Designing a minibinder against a Bacillaceae RQC-minor-1 family DNA-binding protein

A surface that mixes acidic, basic and hydrophobic side chains poses an awkward problem: a binder has to cover the greasy parts without burying unpaired charges. Such was the site on this target, an RQC-minor-1 family DNA-binding protein from Bacillaceae. All structures and binding effects here were computed with a structure prediction model, and none was measured.

Target sequence: MKSKVPNEEIKVILRAADEIIARGGRTLLAKILKGSREKKVLELGLDSCPVYGYFKSEKLEEIIQKIDWMVDYDFLDIEYHGKLPMIILQNGAGRLSPINIRMSF

Starting minibinder, 86 residues: GEEERRAQRRRLMREMHPEWRAIRDEVEREAARVSSNEGKAAILARSREANQDTLVAKFPGYSREQVLDVLPRFFFQLALMILLPQ

Each trial made three substitutions in the current lead, meaning the best binder up to that point, initially the starting design. Target residues are labelled as such, and all others belong to the binder.

1. R9F, R10M and R73S replaced three arginines. In helix 1, R9 and R10 formed salt bridges with target E79, and R10 also hydrogen-bonded to target H81; in helix 3, R73 lay along target L89, Q90 and N91. Given these substitutions, the model expected greatly diminished binding. F9 had no steady partner, M10 rested on target A22, M86 and I88, and S73 kept only target L89. R6 took up a salt bridge to target E79, apparently too little compensation.

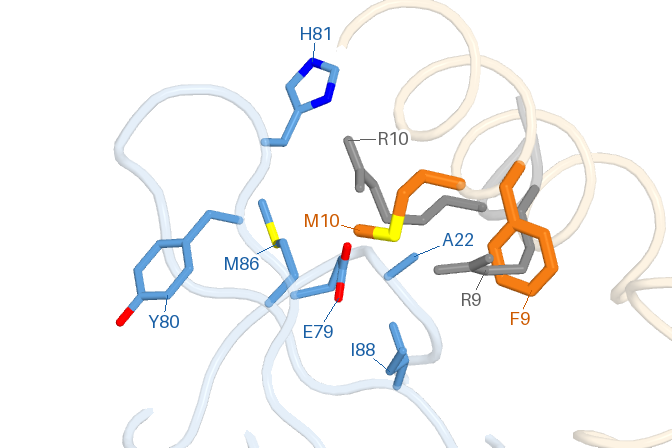
R10M and R9F near target E79, H81 and I88, with old side chains gray, new ones orange and target residues blue. The close-ups each come from a single predicted structure, whose polar contacts are dashed; the text follows the consensus of the predictions, so the two can differ.

2. R48I, F76H and L84F changed residues that touched, respectively, target F105, the target loop around G92, and target N7, I10, K11 and I99. For predicted binding, the set was strongly detrimental. The binder shifted: I48 lost contact, H76 met target Q90 and L96, and F84 kept only target N7. The ring may have been too bulky for the leucine's place.

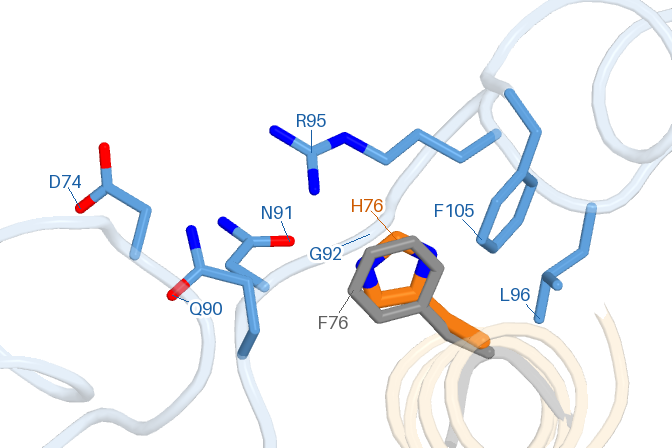
F76H beside target Q90, N91, G92 and L96.

3. R6K, M13K and L84Q altered R6, which leaned on target E79, M13, which covered target I88 and L89, and L84, which sat against target I10 and its neighbours. Relative to the current lead, they greatly weakened the modelled association. No reliable binding arrangement emerged, plausibly because two hydrophobic contacts had been handed to polar side chains.

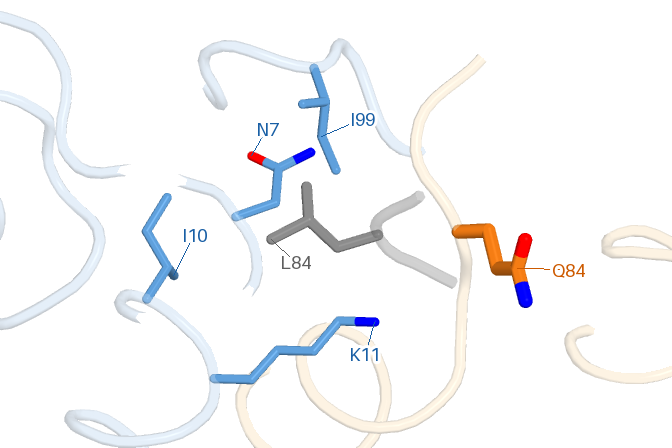
L84Q overlaid on the earlier pose, near target N7, I10, K11 and I99.

4. M13Q, R48H and Q77M came next. M13 touched target I88 and L89, R48 touched target F105, and Q77 lay against target L14, D18 and L89. On assessment, the binder was predicted to outperform the current lead, and all three substitutions were carried forward. Q13 hydrogen-bonded to the backbone of target L89, H48 had no steady contact, and M77 kept the glutamine's partners. Methionine probably suited the two leucines better, although its contribution was not isolated. R9 lost its salt bridge, suggesting that pair was dispensable.

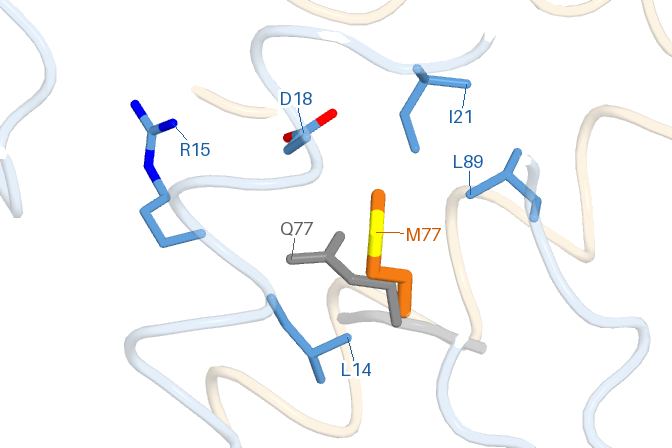
Q77M among target L14, D18 and L89.

5. H17N, R24E and F75M changed a histidine hydrogen-bonded to target D18, an arginine paired with target D18 and E19, and a phenylalanine grazing target F105. Given this set, the model expected much poorer binding. It could not place the binder with confidence. Pointing a glutamate at two carboxylates was the likeliest cause, even with target R15 nearby.

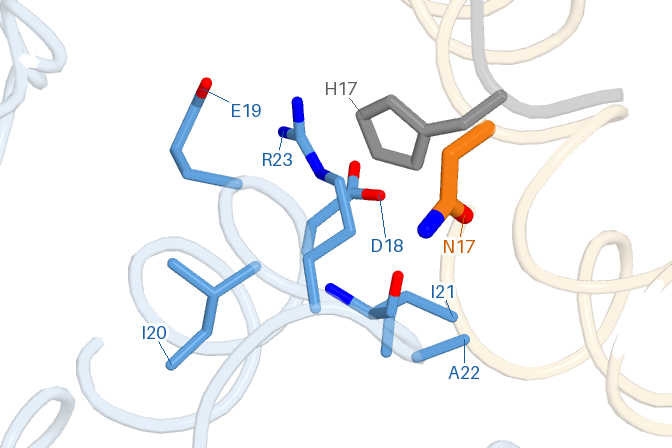
H17N overlaid on the earlier pose, near target D18, E19 and I21.

6. Q13M, Y62F and F76Y involved the glutamine bonded to the backbone of target L89, a loop tyrosine without steady target contact, and the ring on target G92 and L96. For predicted binding, the combination was about neutral, and the current lead stayed. M13 traded the hydrogen bond for contact with target I88, F62 remained unengaged, and Y76 touched target Q90 and G92. Position 13 seemed to accept either residue, unless opposing effects cancelled.

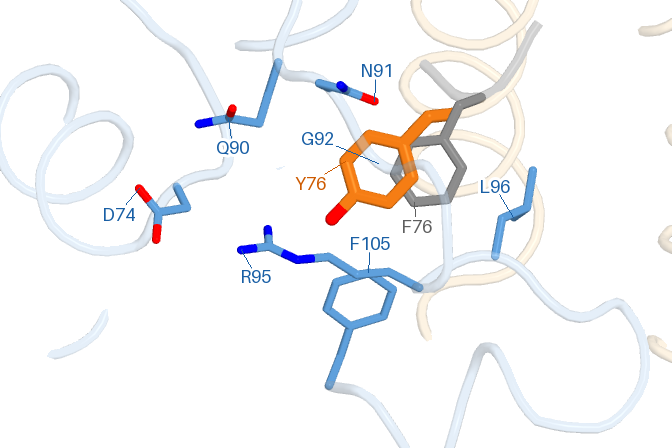
F76Y near target Q90, G92 and L96.

7. R10H, R73V and M81Q replaced the arginine paired with target E79, the arginine on target L89 and N91, and the methionine on target L14 and R15. Relative to the current lead, they sharply weakened the predicted association. H10 offered target E79 a hydrogen bond, V73 reached only target L89, and Q81 kept the same neighbours. Losing the charge at position 10 may have mattered, even though R14 now paired with target E79.

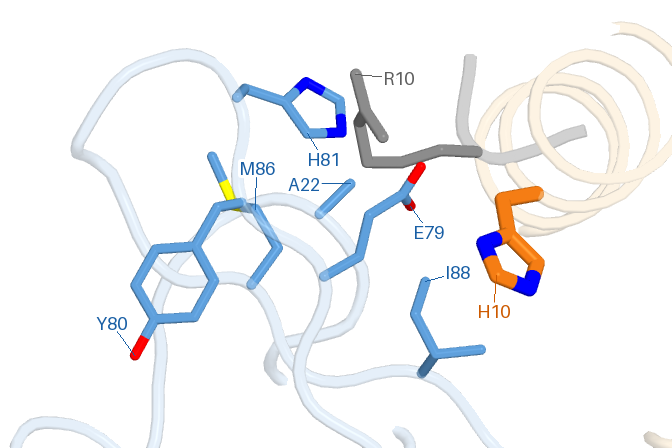
R10H beside target E79, H81 and I88.

8. R6A, M81H and P85V altered a residue brushing target E79, the methionine on target L14 and R15, and a proline whose backbone hydrogen-bonded to target N7. As modelled, this binder fell far below the current lead. Its pose moved, A6 made no steady contact, H81 left target L14, and V85 merely grazed target K11. A loosened grip near the binder's C-terminus was a reasonable explanation.

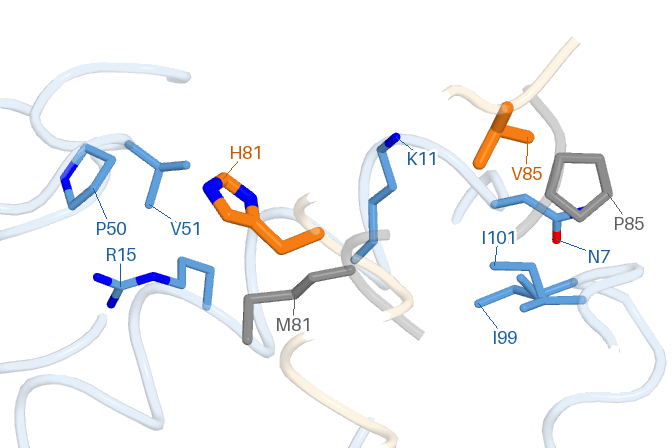
M81H and P85V near target N7, K11 and R15.

9. R10G removed the side chain contacting target E79 and I88, while A41I and A45P changed helix 2 alanines with no steady partners. Given these substitutions, the model expected severely diminished binding. G10 only skimmed target A22, I41 reached target R102, and P45 stayed out of contact. Besides the lost salt bridge, the tendency of glycine and proline to destabilize helices could have contributed.

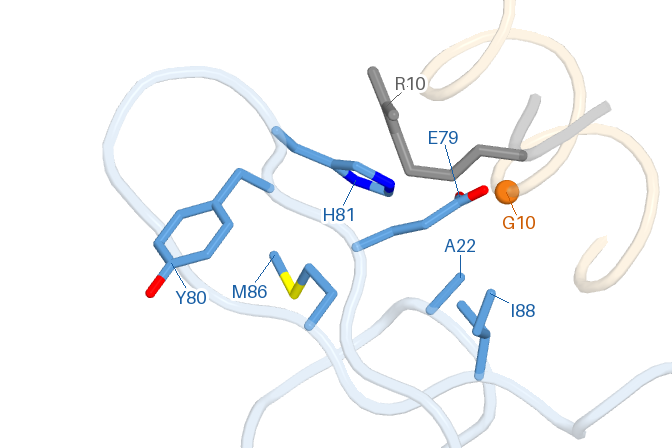
R10G near target A22, E79 and I88.

10. R21D and R24E reversed the charges of arginines paired with target E19 and, for R24, also target D18; A79G removed a methyl group resting on target F105. For predicted binding, this was highly detrimental. No trustworthy pose remained. As in trial 5, repulsion from the target's acidic pair seemed likely.

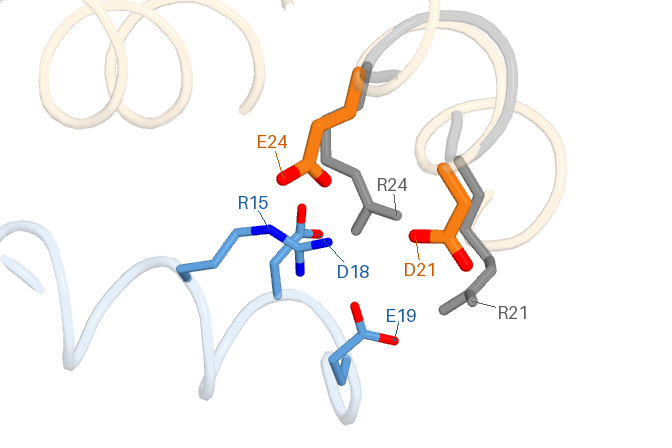
R24E and R21D overlaid on the earlier pose, beside target R15, D18 and E19.

11. R10E, R73Q and M81Q revisited the residues contacting target E79 and I88, target L89 and N91, and target L14 and R15, respectively. Relative to the current lead, the computed association was much weaker. E10 hydrogen-bonded to target H81, Q73 bonded to the backbone of target Q90, and Q81 retained its neighbours. The new bonds apparently could not offset a lost salt bridge and a more polar group against target L14.

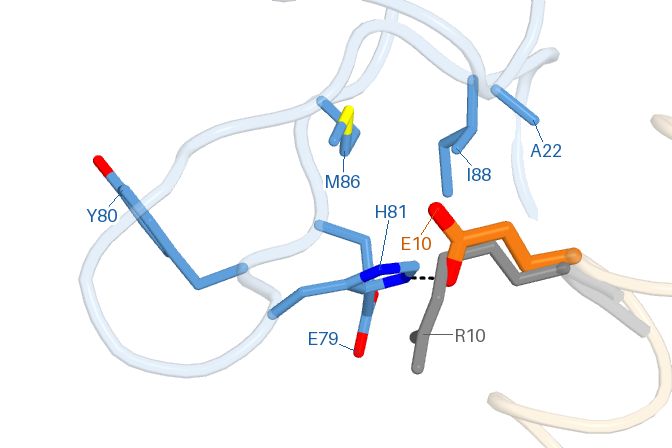
R10E beside target E79, H81 and I88.

12. Q13M, H48Y and L84I changed the glutamine on target I21 and L89, an unengaged histidine, and the leucine on target N7, I10 and K11. On assessment, the binder was predicted to underperform the current lead. M13 lost the backbone hydrogen bond, Y48 reached target I99, and I84 let go of target I10; H17 also lost a hydrogen bond to target D18. Since Q13M had appeared in a neutral trial, suspicion fell on the other two, perhaps on isoleucine's different branching.

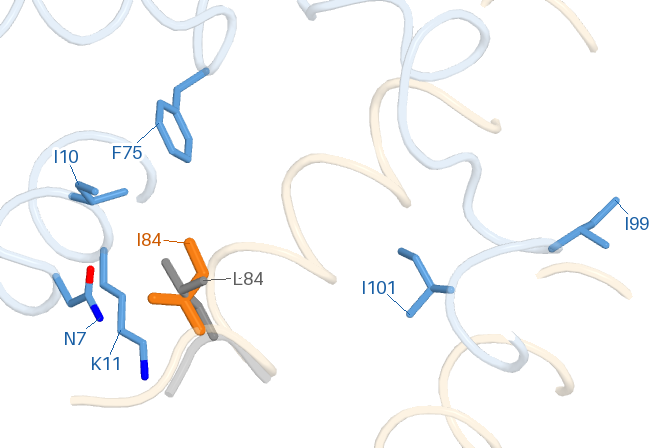
L84I near target N7, I10 and K11.

13. R21N, R24K and P85L replaced the two arginines facing target D18 and E19 and the proline bonded to target N7. Given this trio, the model expected greatly reduced binding. K24 still paired with target D18, but neither it nor N21 engaged target E19. L85 lay on target K11, while L84 lost its backbone hydrogen bond to that residue. Either disturbance could have been responsible.

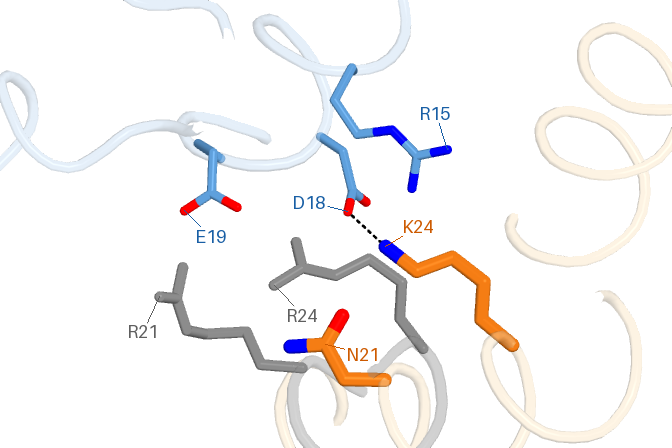
R24K and R21N beside target R15, D18 and E19.

14. R10D, F75L and M77S altered the partner of target E79, a light contact with target F105, and the methionine across target L14, D18 and L89. For modelled binding, they were very unfavorable. D10 put a negative charge beside target E79, L75 lost contact, and S77 retained only target L89. Repulsion and poorer filling of the interface probably added up.

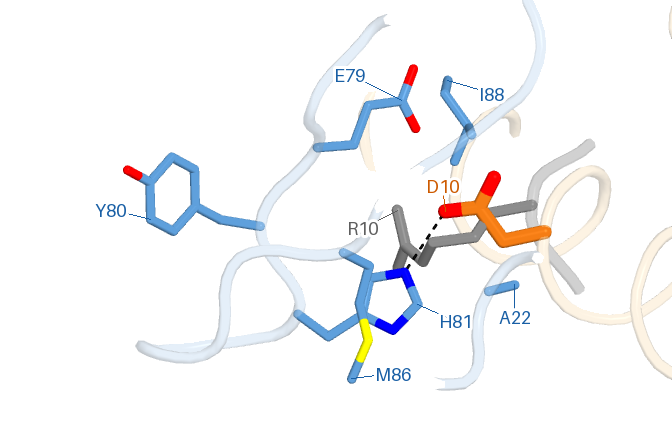
R10D near target E79, H81 and I88.

15. E28I, F75L and L83V changed a glutamate paired with target R15, the ring grazing target F105, and a leucine with no steady target contact. Relative to the current lead, they greatly weakened the predicted association. The model found no dependable placement. The few contacts involved did not explain so large an effect.

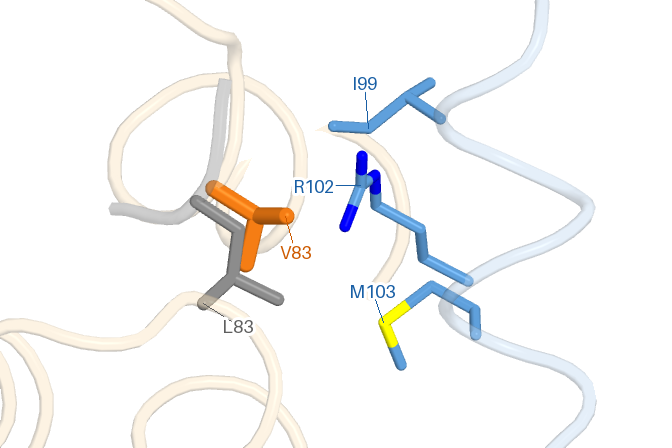
L83V overlaid on the earlier pose, near target I99, R102 and M103.

16. E28F, F74Y and F76R replaced the glutamate paired with target R15, the ring on target I21 and L89, and the ring on target G92 and L96. As modelled, this binder outperformed the current lead, and all three substitutions were kept. F28 lay against target R15, and Y74 retained both partners. R76 kept its predecessor's contacts, reached target F105 and hydrogen-bonded to the backbone of target N91. Elsewhere, A41, A79 and L80 gained hydrophobic contacts. Arginine's long stem and polar tip may have suited this loop, and F28 may have offered a cation–π interaction, but neither was tested alone.

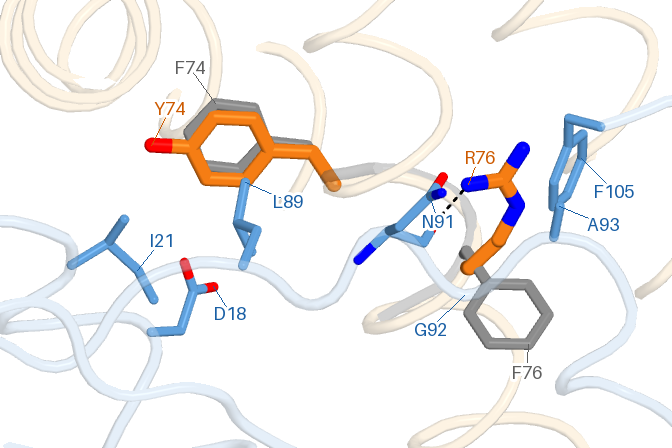
F76R and F74Y near target I21, L89, N91 and F105.

The best design came from trial 16 and carried M13Q, E28F, R48H, F74Y, F76R and Q77M. It was predicted to bind far better than the start, with a confidently modelled interface.

Final sequence: GEEERRAQRRRLQREMHPEWRAIRDEVFREAARVSSNEGKAAILARSHEANQDTLVAKFPGYSREQVLDVLPRYFRMLALMILLPQ

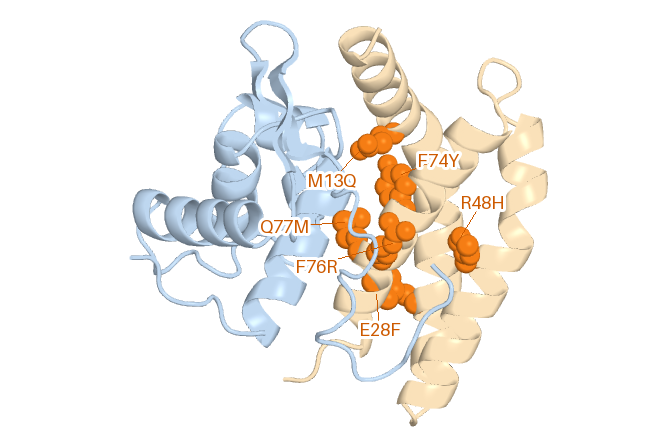
The final complex, with the target pale blue, the binder pale orange and side chains differing from the start as orange spheres.

Because substitutions always came in threes, the preferences of single positions remain inferences. On helix 1, the predictions favored arginines facing the target's acids: R10 at target E79, and R24 spanning target D18 and E19. H17 and W20 added hydrogen bonds to target D18, while position 13 appeared to accept glutamine or methionine beside target L89.

On helix 3 and the following loop, they favored hydrophobic M77, L80 and M81 around target L14, and L84 followed by P85 against target N7, I10 and K11. Long side chains, R73 and R76, suited the target loop beginning at L89, and aromatic rings fitted at positions 28 and 74.

The predictions argued against acidic or shorter replacements for R10 and R24, polar residues at 81, reshaping L84 or P85, and introducing glycine or proline into the helices. Overall, they favored a binder that paired the target's acids along one helix and covered the neighbouring hydrophobic surface with another.